Q: The target is an HTH araC/xylS-type domain-containing protein from Bacillota: MLGEAVYIIQNQYSENLTLDDVARQVFISPYYLSHLFREELGVTFLEYLTRIRMEEAKRLLCDRSLTILDISARVGYEDPSYFSKVFKKNTGVSPNQYRK

The starting nanobody, numbered sequentially, is: QVQLQESGGGLVQAGGSLRLSCTYSGQDFLPEFMGWFRQAPGKERETVATIRFQSGRTQYADAVKGRFTISRDNAKDTVYLEMNSLKPEDTAVYYCASFEGKGSIGLVDNWGQGTQVTVSS

Predicted starting complex, target first:
């Protein structure tokens, strides 16, 4: 069931995905899924989802035809300023600096 | 360790306004959901308003819709609750919280210390 949750995240990270959405798809409570991530993977659901999103963002940043707004939306962020803050926290540099 | 610090509470007359602030900190803390909860004497703690950081989307309890506005400032690591048209029944301790799931008190990761809001007749 944790493996099913990880599979869902890997295929739906670009969507408006929440802990509740994943828990519903694997037929368990959000509380239990939160517990499984912390105990079995050592990270929160959000930390795991963010990792997946940031790896894809790095790949997309190599395509200079995509704006930061485009990339943020493609990896699941409707707020590009929040995306930029998350990206900088995860990589040490802003998205614009990263693609430089 | 994540810390949430509320401010802006106080005494106000009915019909008045207050703005609550919640500054969050923590070396690796990036919130997904934050919100405001309140607890009146003798009552259970209840959700007031929530905001999802990656979208900016908000939700409100029916009792506060149209009167309260939750917002955030990503540059200042702060979430706000603008409270207008205050009523005596809004009197409560207001708590800032961070959580993983949509508005569920059972999924709250971190609570602030609370700030008292008192609305006089």
């Amino acid at each position: 069931m944790l493996g099913e949750a990880v599979y869902i995240i890997q295929n739906q990270y670009s969507e408006n995905l929440t802990l509740d959405d994943v828990a519903r798809q694997v037929f368990i409570s959000p509380y239990y899924l939160s517990h499984l991530f912390r105990e079995e993977l050592g990270v929160t659901f959000l930390e795991y989802l963010t990792r997946i999103r940031m790896e894809e963002a790095k790949r997309l940043l190599c395509d200079r035809s995509l704006t930061i707004l485009d990339i943020s939306a493609r990896v699941g962020y409707e707020d590009p300023s929040y995306f930029s803050k998350v990206f900088k926290k995860n990589t040490g540099v802003s998205p614009n600096q990263y693609r430089k | 360790q994540v810390q949430l610090q509320e401010s802006g509470g106080g005494l106000v007359q009915a019909g008045g306004s207050l703005r609550l602030s919640c500054t969050y900190s923590g070396q690796d803390f990036l919130p997904e959901f934050m919100g405001w909860f309140r607890q009146a004497p003798g009552k259970e703690r209840e959700t007031v308003a929530t905001i999802r950081f990656q979208s900016g989307r908000t939700q409100y309890a029916d009792a506060v819709k149209g009167r309260f506005t939750i917002s955030r400032d990503n540059a200042k690591d702060t979430v706000y609750l603008e409270m207008n048209s205050l009523k005596p029944e809004d009197t409560a301790v207001y708590y800032c919280a961070s959580f993983e799931g949509k508005g569920s008190i059972g999924l709250v990761d971190n609570w602030g210390q609370g700030t008292q809001v008192t609305v006089s007749s």

A: All structures and binding changes here come from computational prediction, not measurement.

Q: The first round changes binder Gly26 to Leu in CDR1, plus Gln54 to Leu, Ser55 to Tyr and Arg57 to Glu in CDR2. Gly26 grazes target Lys89, Gln54 hydrogen-bonds to the target's Gly76, Glu78 and Asp79 backbone, and Ser55 and Arg57 meet Glu78. Would binding differ?

A: Yes, it is predicted to weaken. Leu26 and Tyr55 add contacts, but Leu54 only touches target Tyr77 and the salt bridge to Glu78 disappears. Those polar losses may outweigh the gains.

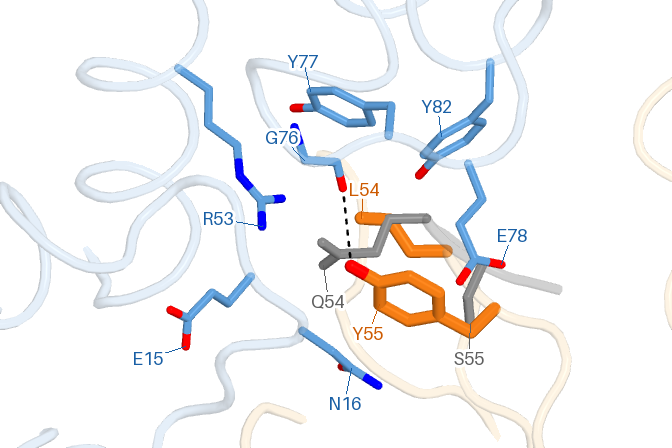
Gln54 to Leu and Ser55 to Tyr near target Gly76, Tyr77 and Glu78, with old side chains gray, new ones orange and target residues blue. Only one of the repeated predictions is pictured each time, with dashes for its possible hydrogen bonds; the text follows the consensus of the predictions, so the two can differ.

Q: CDR1's Leu30 rests against target Val86 and Lys89. Is Leu30 to Ile beneficial, detrimental or neutral?

A: Neutral, as modelled. Ile keeps both contacts and adds target Tyr82, so a similar hydrophobe seems to serve equally well.

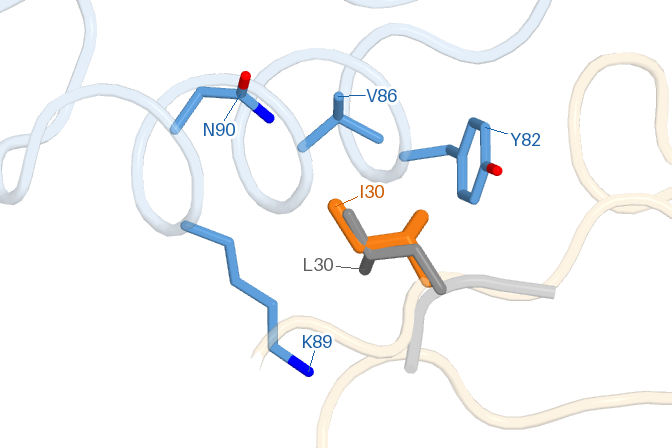
Leu30 to Ile beside target Tyr82, Val86 and Lys89.

Q: CDR1's Glu32 lies against target Leu46. Does Glu32 to His make the binder less effective?

A: Yes, far less in the prediction, with no reliable placement on the target. The ring may fit poorly, or the lost charge may matter.

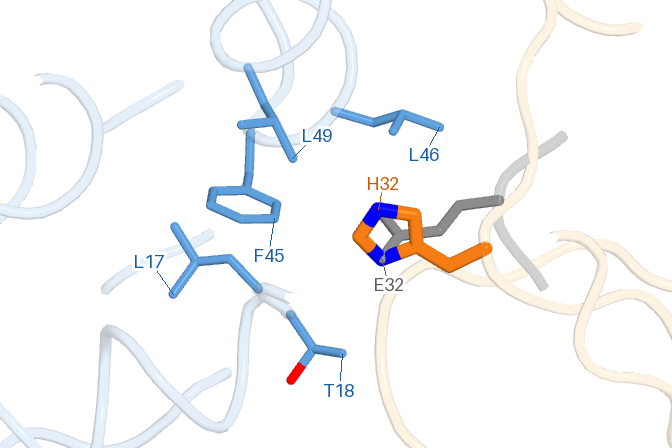
Glu32 to His near target Phe45 and Leu46.

Q: Leu30 to Ile returns with Phe53 to Leu, Ser55 to Asn and, in CDR3, Gly103 to Ser. Phe53 touches target Tyr82, Ser55 touches Glu78, and Gly103 has no lasting partner. Favourable or unfavourable?

A: Neither; the prediction looks neutral. Leu53 still meets target Tyr82 and Asn55 hydrogen-bonds to Asn16, but binder Arg57 loses its salt bridge. Gains and losses may cancel.

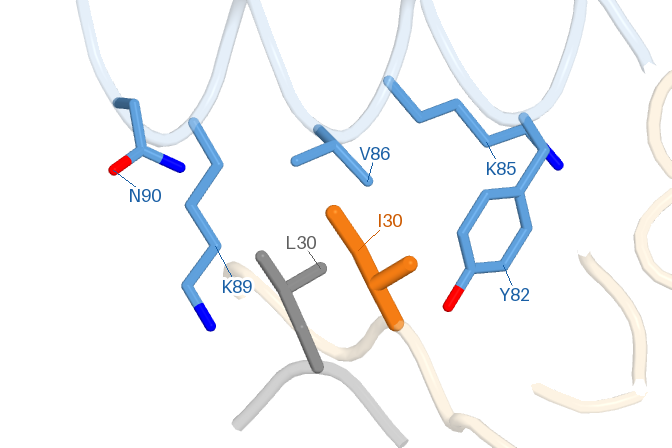
Leu30 to Ile among target Tyr82, Lys85, Val86 and Lys89.

Q: Next come Phe33 to Tyr in CDR1 and Lys102 to Phe, Ser104 to Gly and Leu107 to Gly in CDR3. Phe33 touches target Thr18, Lys102 and Ser104 hydrogen-bond to Asp20 and Tyr31, and Leu107 covers Leu19, Pro30 and Tyr31. Does binding improve or worsen?

A: It is predicted to worsen, and the docking becomes uncertain. The glycines remove a hydroxyl and a hydrophobic anchor, a plausible but unisolated cause.

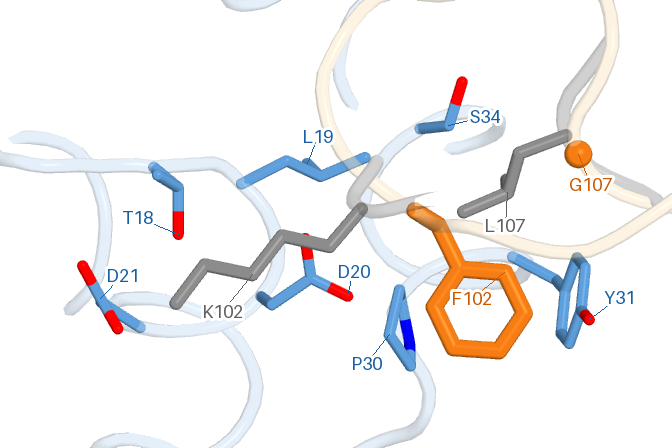
Lys102 to Phe and Leu107 to Gly, overlaid on the parent's pose near target Leu19, Asp20 and Tyr31.

Q: CDR3's Glu100 touches target Leu19, hydrogen-bonds to Ser34 and pairs with Arg38, while Gly106 brushes Tyr31. What is the outcome of Glu100 to Pro, Lys102 to Tyr, Ser104 to Asn and Gly106 to Pro?

A: A predicted reduction. Tyr102 settles against target Leu19 and Pro30, but Pro100 retains only Leu19, and Asn104 and Pro106 find no stable partner. The missing polar bonds probably contribute.

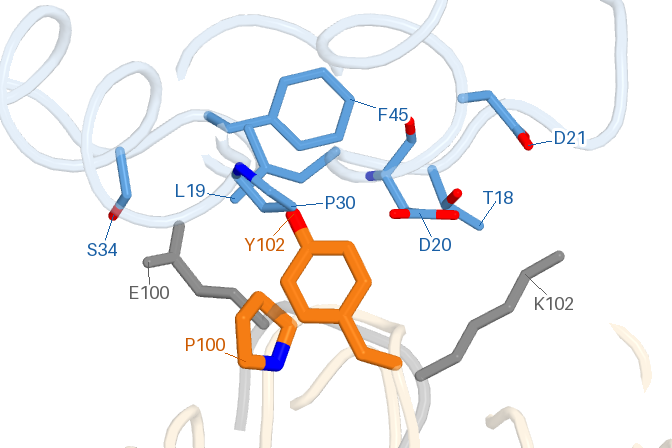
Glu100 to Pro and Lys102 to Tyr near target Leu19, Pro30 and Ser34.

Q: Consider Gln27 to Leu, Asp28 to Asn and Glu32 to Asp in CDR1, with Arg52 to Asn in CDR2. The first two skim target Lys89, Glu32 meets Leu46, and Arg52 hydrogen-bonds to Asn16 and the Leu17 backbone. Would binding change?

A: Yes, it is predicted to be much weaker, without a dependable pose. Asn may be too short to replace Arg52's bonds, though the four substitutions share the result.

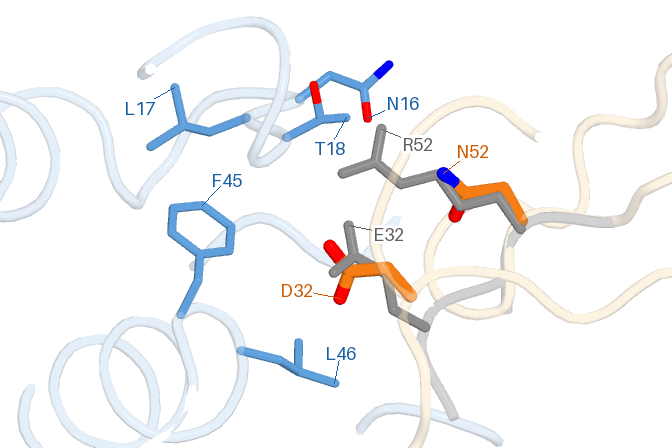
Glu32 to Asp and Arg52 to Asn, overlaid on the parent's pose near target Asn16, Leu17 and Leu46.

Q: How would you label Leu30 to Phe, at the contact with target Val86 and Lys89?

A: Neutral in the prediction. The ring also reaches target Tyr82 and Lys85, so this spot apparently accepts extra bulk without rewarding it.

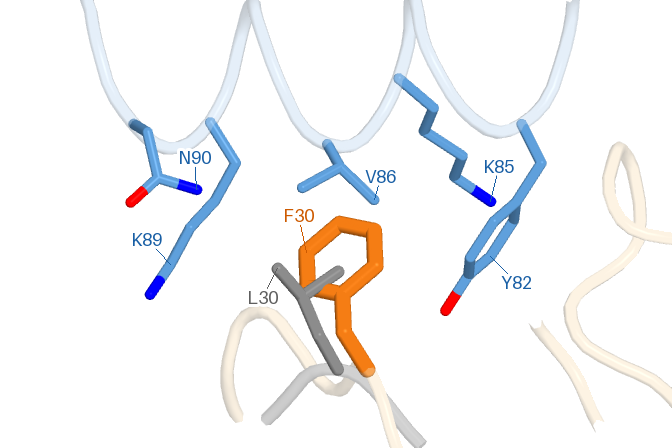
Leu30 to Phe beside target Tyr82, Lys85, Val86 and Lys89.

Q: Does Glu100 to Tyr, at the contact with target Ser34 and Arg38, make the binder less effective?

A: Yes, predicted binding drops and the pose is uncertain. Like Pro, Tyr cannot form the salt bridge, suggesting that the charge matters.

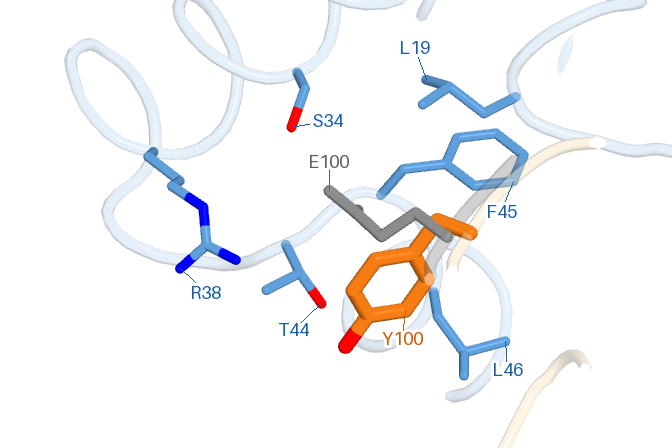
Glu100 to Tyr near target Leu19, Ser34 and Arg38.

Q: Take Asp28 to Met, Gly101 to Glu, Ser104 to Ile and Leu107 to Glu. Asp28 grazes target Lys89, CDR3's Gly101 grazes Leu19 and Asp20, and Ser104 and Leu107 engage Tyr31. Favourable or unfavourable?

A: Strongly unfavourable as computed, with no trustworthy pose. Putting charge against the hydrophobic patch that Leu107 covers is one possible cause.

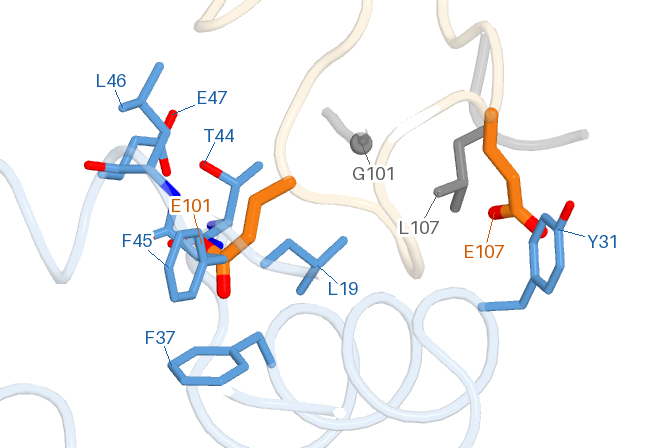
Leu107 to Glu and Gly101 to Glu, overlaid on the parent's pose near target Leu19 and Tyr31.

Q: Gly106 only brushes target Tyr31. Does Gly106 to Asp improve or worsen binding?

A: Neither, by prediction. Asp stays just as peripheral, which probably explains the tolerance.

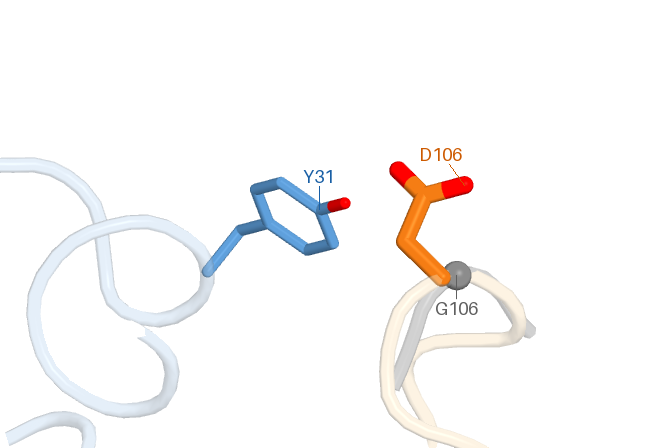
Gly106 to Asp beside target Tyr31.

Q: What is the outcome of Glu32 to Asp alone, against target Leu46?

A: A predicted improvement, and this becomes the parent. Asp touches the same Leu46, so the contacts don't explain the gain. Given the His result, a compact acid may fit best. The earlier loss with Asp32 likely involved its companion substitutions.

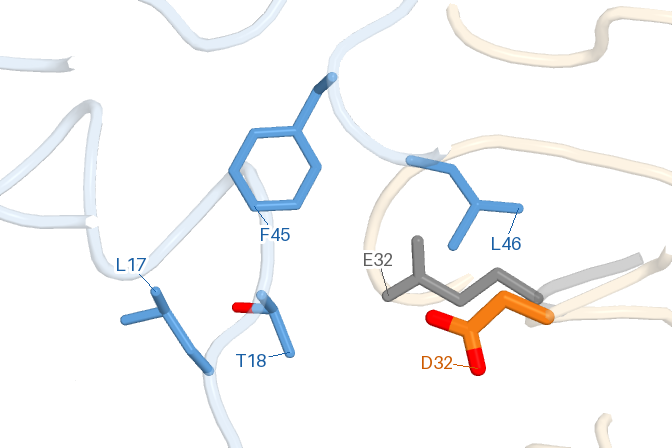
Glu32 to Asp near target Phe45 and Leu46.

Q: Now take Asp28 to Ser, Phe29 to Val, Asp32 to Ser and Arg57 to Ile. The first two skim target Lys89, Asp32 meets Leu46, and Arg57 pairs with Glu78. Would binding differ from the parent's?

A: Yes, it is expected to be far weaker, and no convincing pose emerges. Losing the acid at 32 or the salt bridge could each contribute.

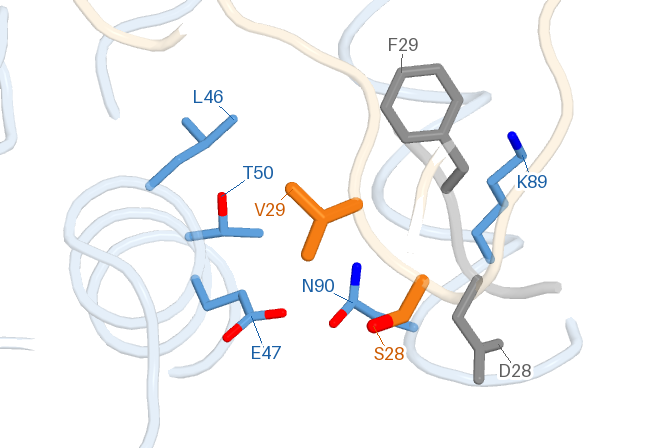
Asp28 to Ser and Phe29 to Val near target Leu46, Thr50 and Lys89.

Q: The backbone of CDR1's Pro31 hydrogen-bonds to target Tyr82. Which label fits Pro31 to Ile?

A: Detrimental, as modelled. The pose shifts, that bond disappears, and binder Asp32 leaves target Leu46. Binder Leu30 moves from target Val86 and Lys89 to Leu46, Glu47 and Thr50. Proline's rigidity may help position this parent's loop.

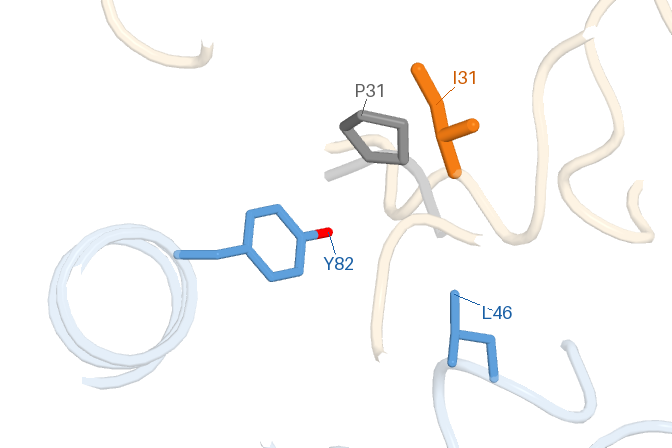
Pro31 to Ile near target Leu46 and Tyr82.

Q: Pro31 to Ile now joins Ser55 to Asn, Lys102 to Ser and CDR3's Asp109 to Glu. Ser55 touches target Glu78, Lys102 touches Thr18 and bonds through its backbone to Asp20, and Asp109 pairs with Arg38. Is the binder less effective?

A: No, it is predicted to be more effective and becomes the parent. Ser102 adds a hydrogen bond to target Asp20, while Asn55 and Glu109 keep their partners. Binder Leu30 relocates again, but Ile31 preserves the bond to target Tyr82. The extra bond may help, though no substitution can take sole credit.

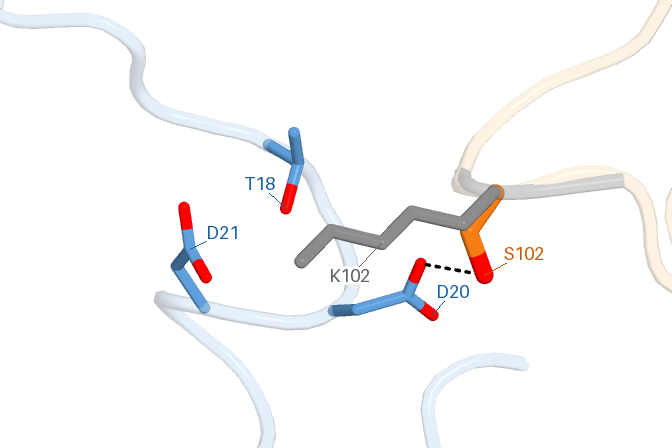
Lys102 to Ser beside target Thr18 and Asp20.

Q: In this parent, Gln54 hydrogen-bonds to target Asn16, Arg53 and the Gly76, Glu78 and Asp79 backbone, and lies against Tyr77 and Tyr82. Is Gln54 to Tyr favourable or unfavourable?

A: Strongly unfavourable in the prediction. Tyr keeps some backbone bonds but loses target Arg53, Asp79 and Tyr82, and binder Arg57's salt bridge breaks. The ring seems a poor match for this polar network.

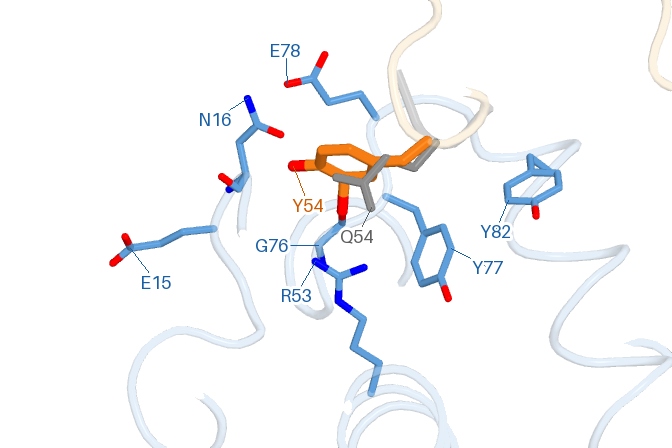
Gln54 to Tyr among target Asn16, Arg53, Gly76 and Glu78.

Q: Which design is best overall?

A: The one carrying Pro31 to Ile, Glu32 to Asp, Ser55 to Asn, Lys102 to Ser and Asp109 to Glu. Its predicted binding is far better than the start's, with moderate confidence in the interface.

Its sequence is: QVQLQESGGGLVQAGGSLRLSCTYSGQDFLIDFMGWFRQAPGKERETVATIRFQNGRTQYADAVKGRFTISRDNAKDTVYLEMNSLKPEDTAVYYCASFEGSGSIGLVENWGQGTQVTVSS

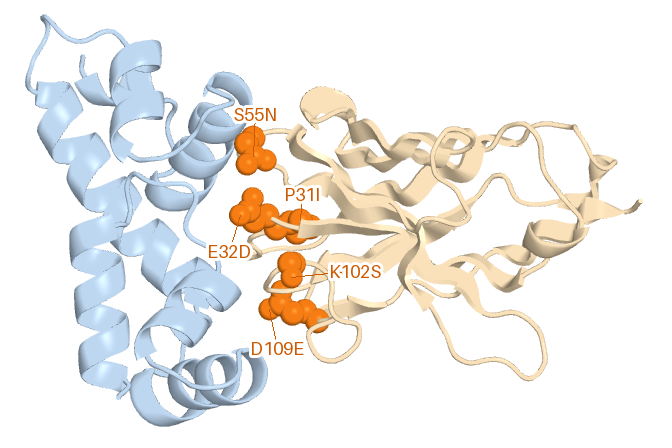
The final complex, with target pale blue, binder pale orange and changed side chains as orange spheres.

Q: What does this target want from a binder?

A: The predictions favour Gln54's amide against the target's Gly76 to Asp79 loop, an acid at binder position 100 facing target Arg38, and Asp32 beside target Leu46. Binder position 30 accepts Leu, Ile or Phe in the starting pose.

With less direct evidence, they favour hydrophobic Leu107 over target Leu19, Pro30 and Tyr31, serines at 102 and 104 for target Asp20 and Tyr31, and Arg52 for the target's Leu17 backbone. Binder Arg57, Arg72, Asp77 and Glu109 supply salt bridges to target Glu78, Asp79, Lys85 and Arg38, respectively.

They argue against His at 32, Tyr at 54 or 100, Ile31 without its accompanying substitutions, and broadly against trading polar bonds for bulk.